The target was an anaerobic ribonucleoside-triphosphate reductase-activating protein from Bacillota, or possibly one domain of it.

Target sequence: MTDGKLSIQIAGVVPESVVDGPGLRAVVFFQGCPHHCPGCHNPETWDPRGGQRLSVDEVWRLLRYNPLLSGITLSGGEPLAQPEGALALARKARAAQGNVMIYTGYTWEEILRMPSPVIKELLKITALLVDGPFLEAEKEQRLPFRGSRNQRIIDVQASLGKECPVLWVPNGGIKHGLATGGE

Starting minibinder: MSYIVENFKEIYDKFVKRYPELAKELPKDYPEGADEMTDEEFLEKAYEIVKLMAKLYDEYEAR

Structure prediction before any mutation:
Amino acid sequence: MTDGKLSIQIAGVVPESVVDGPGLRAVVFFQGCPHHCPGCHNPETWDPRGGQRLSVDEVWRLLRYNPLLSGITLSGGEPLAQPEGALALARKARAAQGNVMIYTGYTWEEILRMPSPVIKELLKITALLVDGPFLEAEKEQRLPFRGSRNQRIIDVQASLGKECPVLWVPNGGIKHGLATGGE
Amino acid sequence: MSYIVENFKEIYDKFVKRYPELAKELPKDYPEGADEMTDEEFLEKAYEIVKLMAKLYDEYEAR
Repeated sequence: MTDGKLSIQIAGVVPESVVDGPGLRAVVFFQGCPHHCPGCHNPETWDPRGGQRLSVDEVWRLLRYNPLLSGITLSGGEPLAQPEGALALARKARAAQGNVMIYTGYTWEEILRMPSPVIKELLKITALLVDGPFLEAEKEQRLPFRGSRNQRIIDVQASLGKECPVLWVPNGGIKHGLATGGE
Repeated sequence: MSYIVENFKEIYDKFVKRYPELAKELPKDYPEGADEMTDEEFLEKAYEIVKLMAKLYDEYEAR
């Protein structure tokens, strides 16, 4: 909210996605990625000098966020390489009563060891985290919201303060929303 | 394929519950034969419906 003037490097946005998380998602694809996973679906996002430099407010306007959306998905290159921008977008989604989902090439364990207070604040308002790098040898196209078997969908709020992450289980029977976002 | 179908069903049902008068403009039958469709075919039809939902919402909000 207060950081709406912050600039971020963005590869693009997808205002309505059925495939980037539970429900209908507004997706932001960040530009810049240190992981460079072989077989990556978005290798054009690796170079931090690519894409567009936009303010958080400009990115938010491009999403055309509205009540039909369940939340925001932060994806692309590596959202945690721009943690202030990721947090600012996450806060906008939370203020609009949407939940937050993040794709990252870092593992949960690596993230917990990071000394960043910004990332700690981001986790406090994040519902789902897909962690881990894409591994071509583990590729599996039928996995919900994941590209390879090593990646996990983590229920962040259930996992904070625990020794091991709590994995999110897709509900085969339709239930009311995710653990966060008031859904 | 099944997680995409279930995800879209949740989106559709939520729209119907929240905006029942607008939902009258949607196809009455959610795409039949989803088991016979590829994921790509299903998503194409699903996104047509999502675009209609967005259009209906925008027109409603503009009133």

All structures and binding outcomes here were computed, and none was checked by experiment.

The first design combined Y3W and E10R in the binder's first helix. Y3 had rested against target L143, P144 and F145, while E10 only grazed target K175. The pair was predicted to strengthen binding and became the baseline. W3 kept the tyrosine's contacts, reached target V19 and hydrogen-bonded to the backbone of target R142, whereas R10 merely brushed target N171 and G172. The larger ring may have helped by bridging two target loops, though neither change was tested alone.

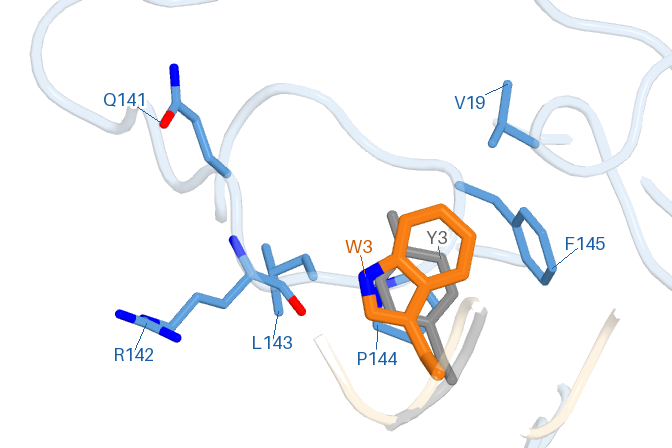
Y3W beside target V19 and Q141 to F145, with the old side chain in gray, the new one in orange and target residues in blue. Only one of the repeated predictions is pictured each time, with dashes for its possible hydrogen bonds; the text follows the consensus of the predictions, so the two can differ.

N7M replaced a first-helix asparagine that hydrogen-bonded to the backbone of target V18, G21 and G23 and lay against P22. Predicted binding weakened sharply, and the change was dropped. The binder could not be placed with confidence, plausibly because methionine cannot supply those hydrogen bonds.

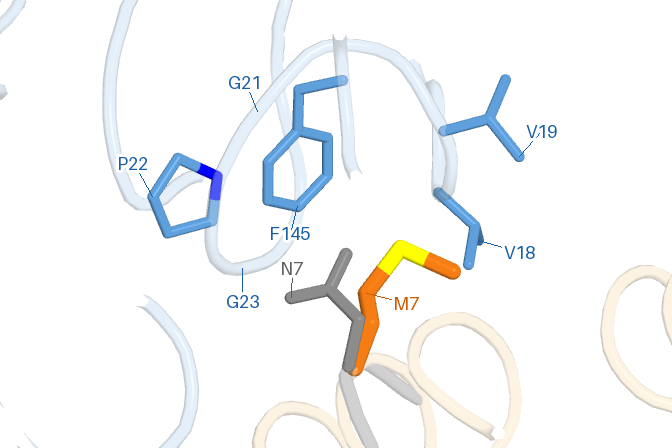
N7M overlaid on the baseline pose, with target V18, V19, G21 to G23 and F145.

The next design paired F15R in the first helix with L43F in the third. F15 had contacted target L68, and L43 target V18 and V19. Together they were predicted to weaken binding greatly, so the baseline stood. No reliable pose emerged. A charge beside leucine, a bulky ring against the valines, or both could have been responsible.

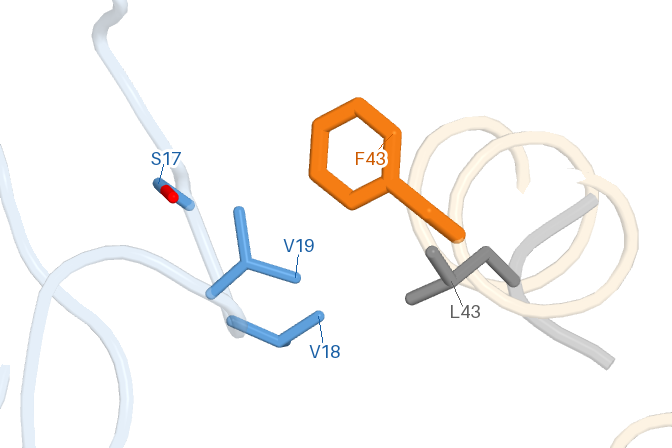
L43F beside target S17, V18 and V19.

I11L altered a first-helix residue nestled against target V18, G23 and L24. It was predicted to weaken binding severely and was discarded. L11 held on to target L24 alone, and binder L43 also lost target V18. Leucine is as large as isoleucine but branches farther from the backbone, which suggests that shape mattered here.

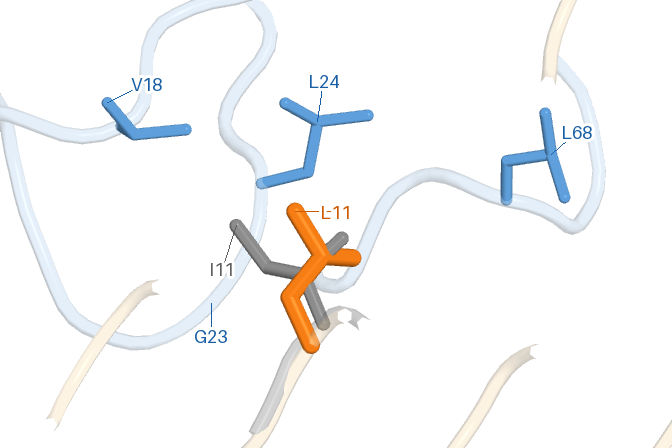
I11L among target V18, G23, L24 and L68.

F15Y added a hydroxyl to the binder ring that leaned on target L68. Predicted binding stayed about the same, and the baseline kept F15. Tyrosine made the same contact, so the shared ring probably did the work.

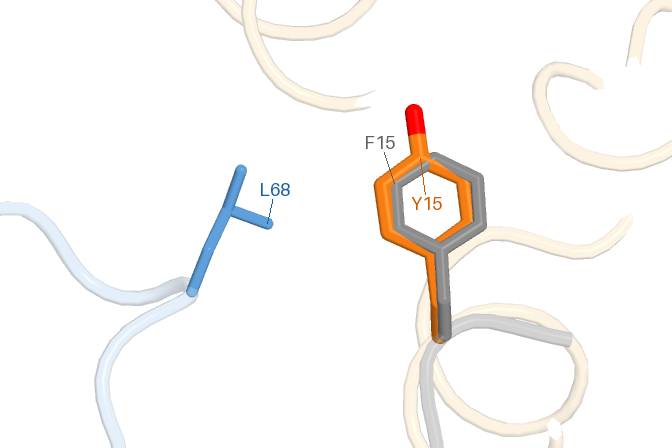
F15Y next to target L68.

N7H put a polar ring in place of the asparagine bonded to the backbone of target V18, G21 and G23. This was predicted to weaken binding, and N7 stayed. H7 preserved those bonds and added packing against target G23 and F145, while binder F8 settled against target V18. Binder W3, however, lost its bond to target R142. The ring may have fitted less comfortably despite its extra contacts.

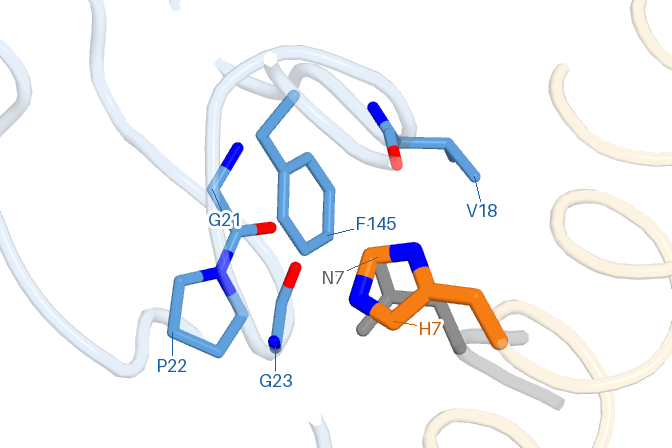
N7H with target V18, G21 to G23 and F145.

I11V came together with Y57W in the third helix. I11 had touched target V18, G23 and L24, and Y57 had covered target P67 and L68. Binding was predicted to weaken, and neither change was kept. W57 additionally reached target N66, but binder V11 and L43 both lacked contact with target V18. The shorter valine was a plausible cause, although its effect could not be separated from the tryptophan's.

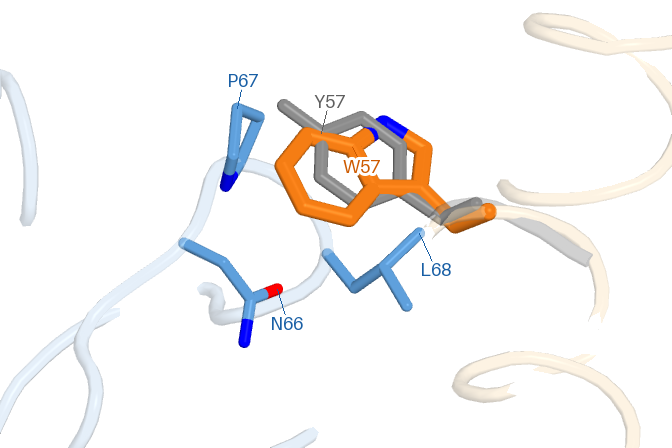
Y57W beside target N66, P67 and L68.

I11M placed a flexible, unbranched chain where isoleucine met target V18, G23 and L24. A large weakening of binding was predicted, leaving the baseline as it was. M11 only skimmed target G23 and L24, binder L43 again lost target V18, and binder W3 lost its bond to target R142. Every replacement of I11 gave up V18, suggesting that isoleucine helped seat both helices there.

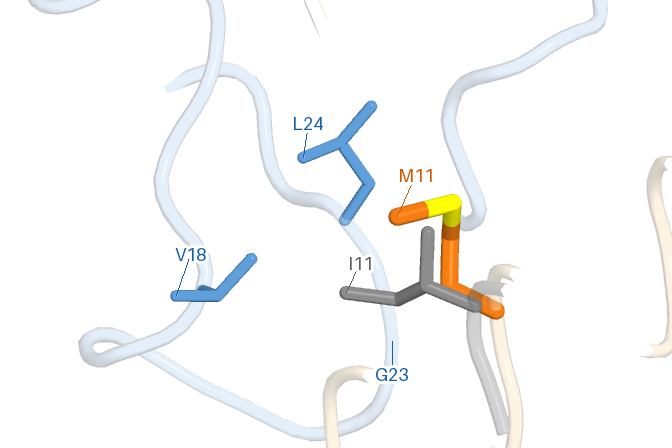
I11M near target V18, G23 and L24.

F8K changed a first-helix residue that had only glancing contact with target V18. The design was predicted to weaken binding markedly and was set aside. It gave no dependable pose, and so light a contact hardly explained the loss. The phenylalanine may have supported the binder's own fold.

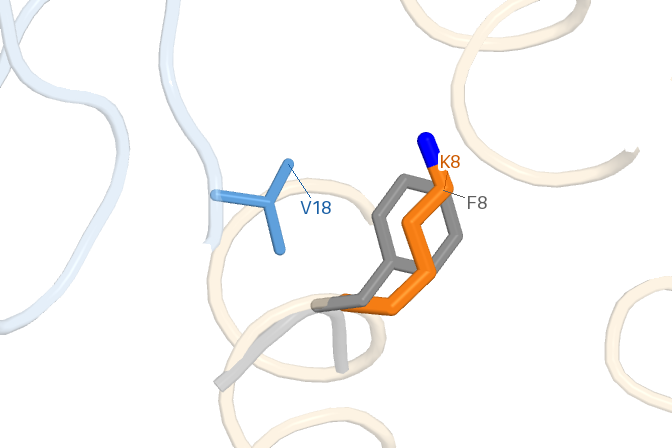
F8K overlaid on the baseline pose, near target V18.

In the third helix, A54V enlarged a residue just within reach of target E16 and L68. The change was predicted to strengthen binding and joined Y3W and E10R in the baseline. V54 packed against target E16, probably filling space that alanine left open. The gain came even though binder W3 lost its hydrogen bond to target R142.

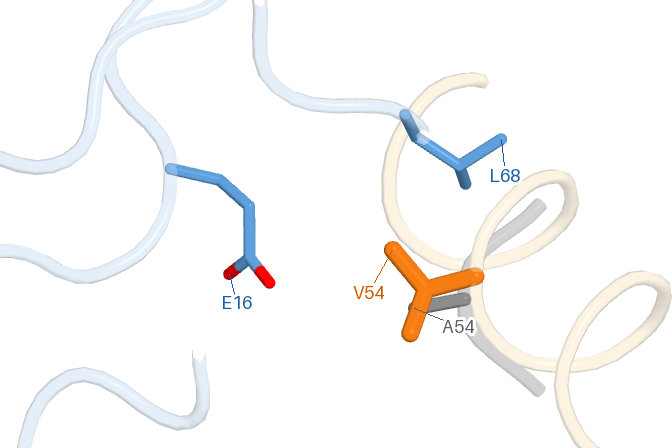
A54V with target E16 and L68.

R10E and D13E followed in the first helix. R10 had brushed target G23, N171, G173, I174 and H176, while D13 had no lasting target contact. Predicted binding was essentially unchanged, and neither was adopted. E10 grazed target N171, and E13 stayed clear of the interface. This tolerance of a charge reversal pointed to W3 as the likelier source of the first design's gain.

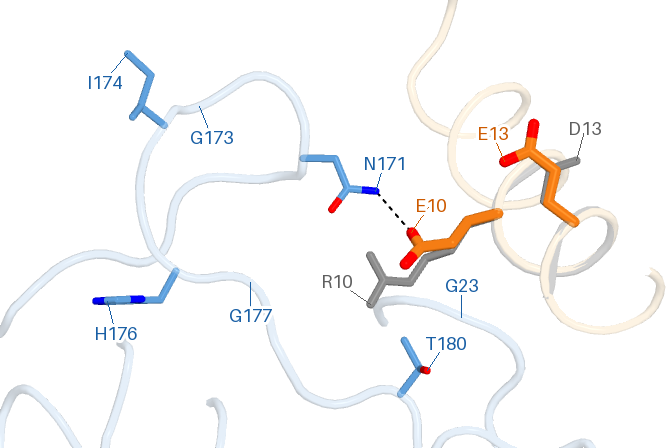
R10E and D13E with target G23, N171, G173, I174 and H176.

Another design joined K14L in the first helix with L43V. K14 had lightly touched target S70 and E183, and L43 had pressed on target V18 and V19. The combination was predicted to weaken binding and was not kept. L14 made no steady contact, V43 scarcely reached the two valines, and binder I4 lost target V19. Looser packing there was a likely reason, though losing the lysine may have contributed.

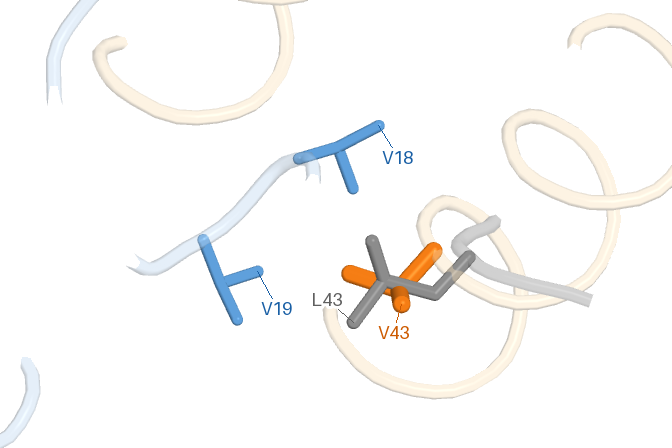
L43V beside target V18 and V19.

P31L changed a binder loop residue with no persistent target contact. Binding was predicted to strengthen, and L31 entered the baseline. The leucine also stayed off the target, while binder F8 gained packing on target V18 and binder R18 lost its hydrogen bond to the backbone of target P67. These contacts did not clearly explain the gain, which may have come indirectly through the loop.

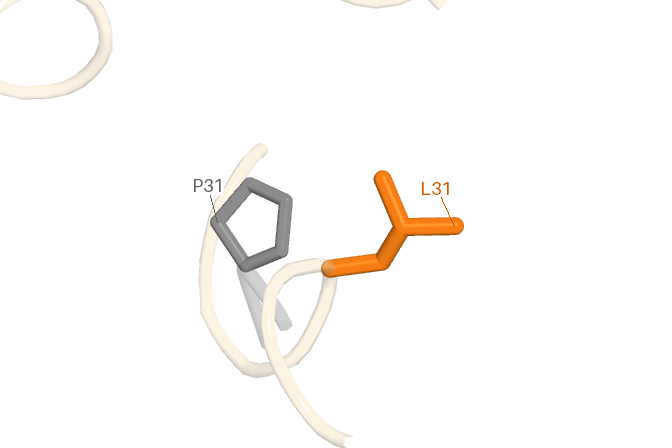
P31L, with no target residue close enough to be drawn.

W3I and K14R were then tried together. W3 had spanned target V19, L143, P144 and F145, and K14 had skirted target L69 and S70. Predicted binding held roughly level, so the baseline remained. I3 touched only target P144 and F145, but R14 hydrogen-bonded to the backbone of target P67 and L68, and binder R18 regained its bond to P67. The added bonds may have offset the lost packing.

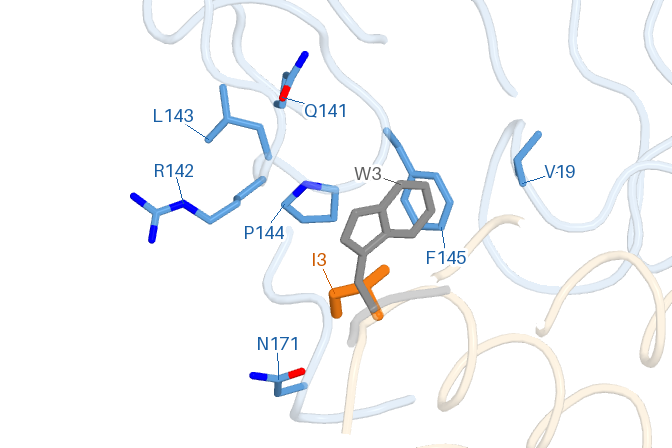
W3I with target V19, Q141 to F145 and N171.

Y57F removed the hydroxyl from the binder ring lying on target P67 and L68. It made little difference to predicted binding, and Y57 was retained. F57 touched the same residues, so the hydroxyl appeared dispensable.

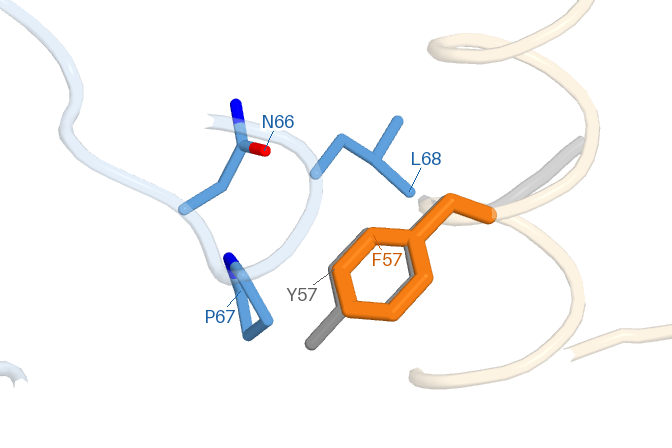
Y57F beside target N66, P67 and L68.

The best design overall carried Y3W, E10R, P31L and A54V. Together these were predicted to strengthen binding greatly over the start, with a confidently modelled interface.

Final sequence: MSWIVENFKRIYDKFVKRYPELAKELPKDYLEGADEMTDEEFLEKAYEIVKLMVKLYDEYEAR

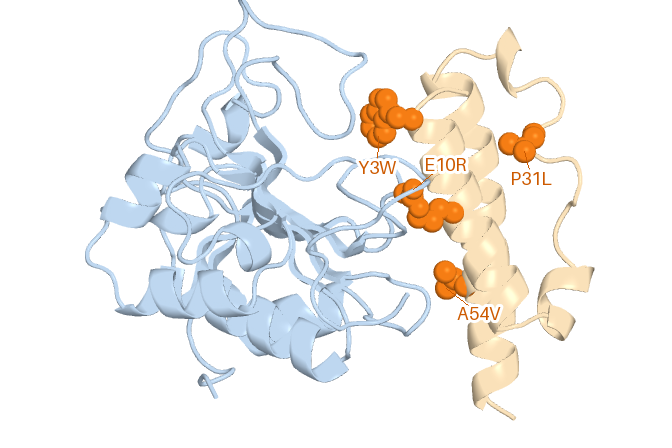
The final complex, with the target in pale blue, the binder in pale orange and the side chains that differ from the start as orange spheres.

The predictions favored a binder closely fitted to the target loop from E16 to L24. That meant a compact hydrogen-bonding asparagine at binder position 7, isoleucine at 11, phenylalanine over lysine at 8, valine over alanine at 54 and probably leucine at 43. Binder I4, Y47 and V50 also lined this loop but were never varied. Aromatic rings suited the flanking patches, with tryptophan at 3 against target L143 to F145, and phenylalanine or tyrosine at 15 and 57 around target L68. Position 10 appeared to accept either charge, and leucine was preferred to proline at 31, away from the interface. The predictions argued against replacing N7 or I11 even with similar residues, against lysine at 8 and, less certainly because the changes were paired, against arginine at 15 or resizing L43.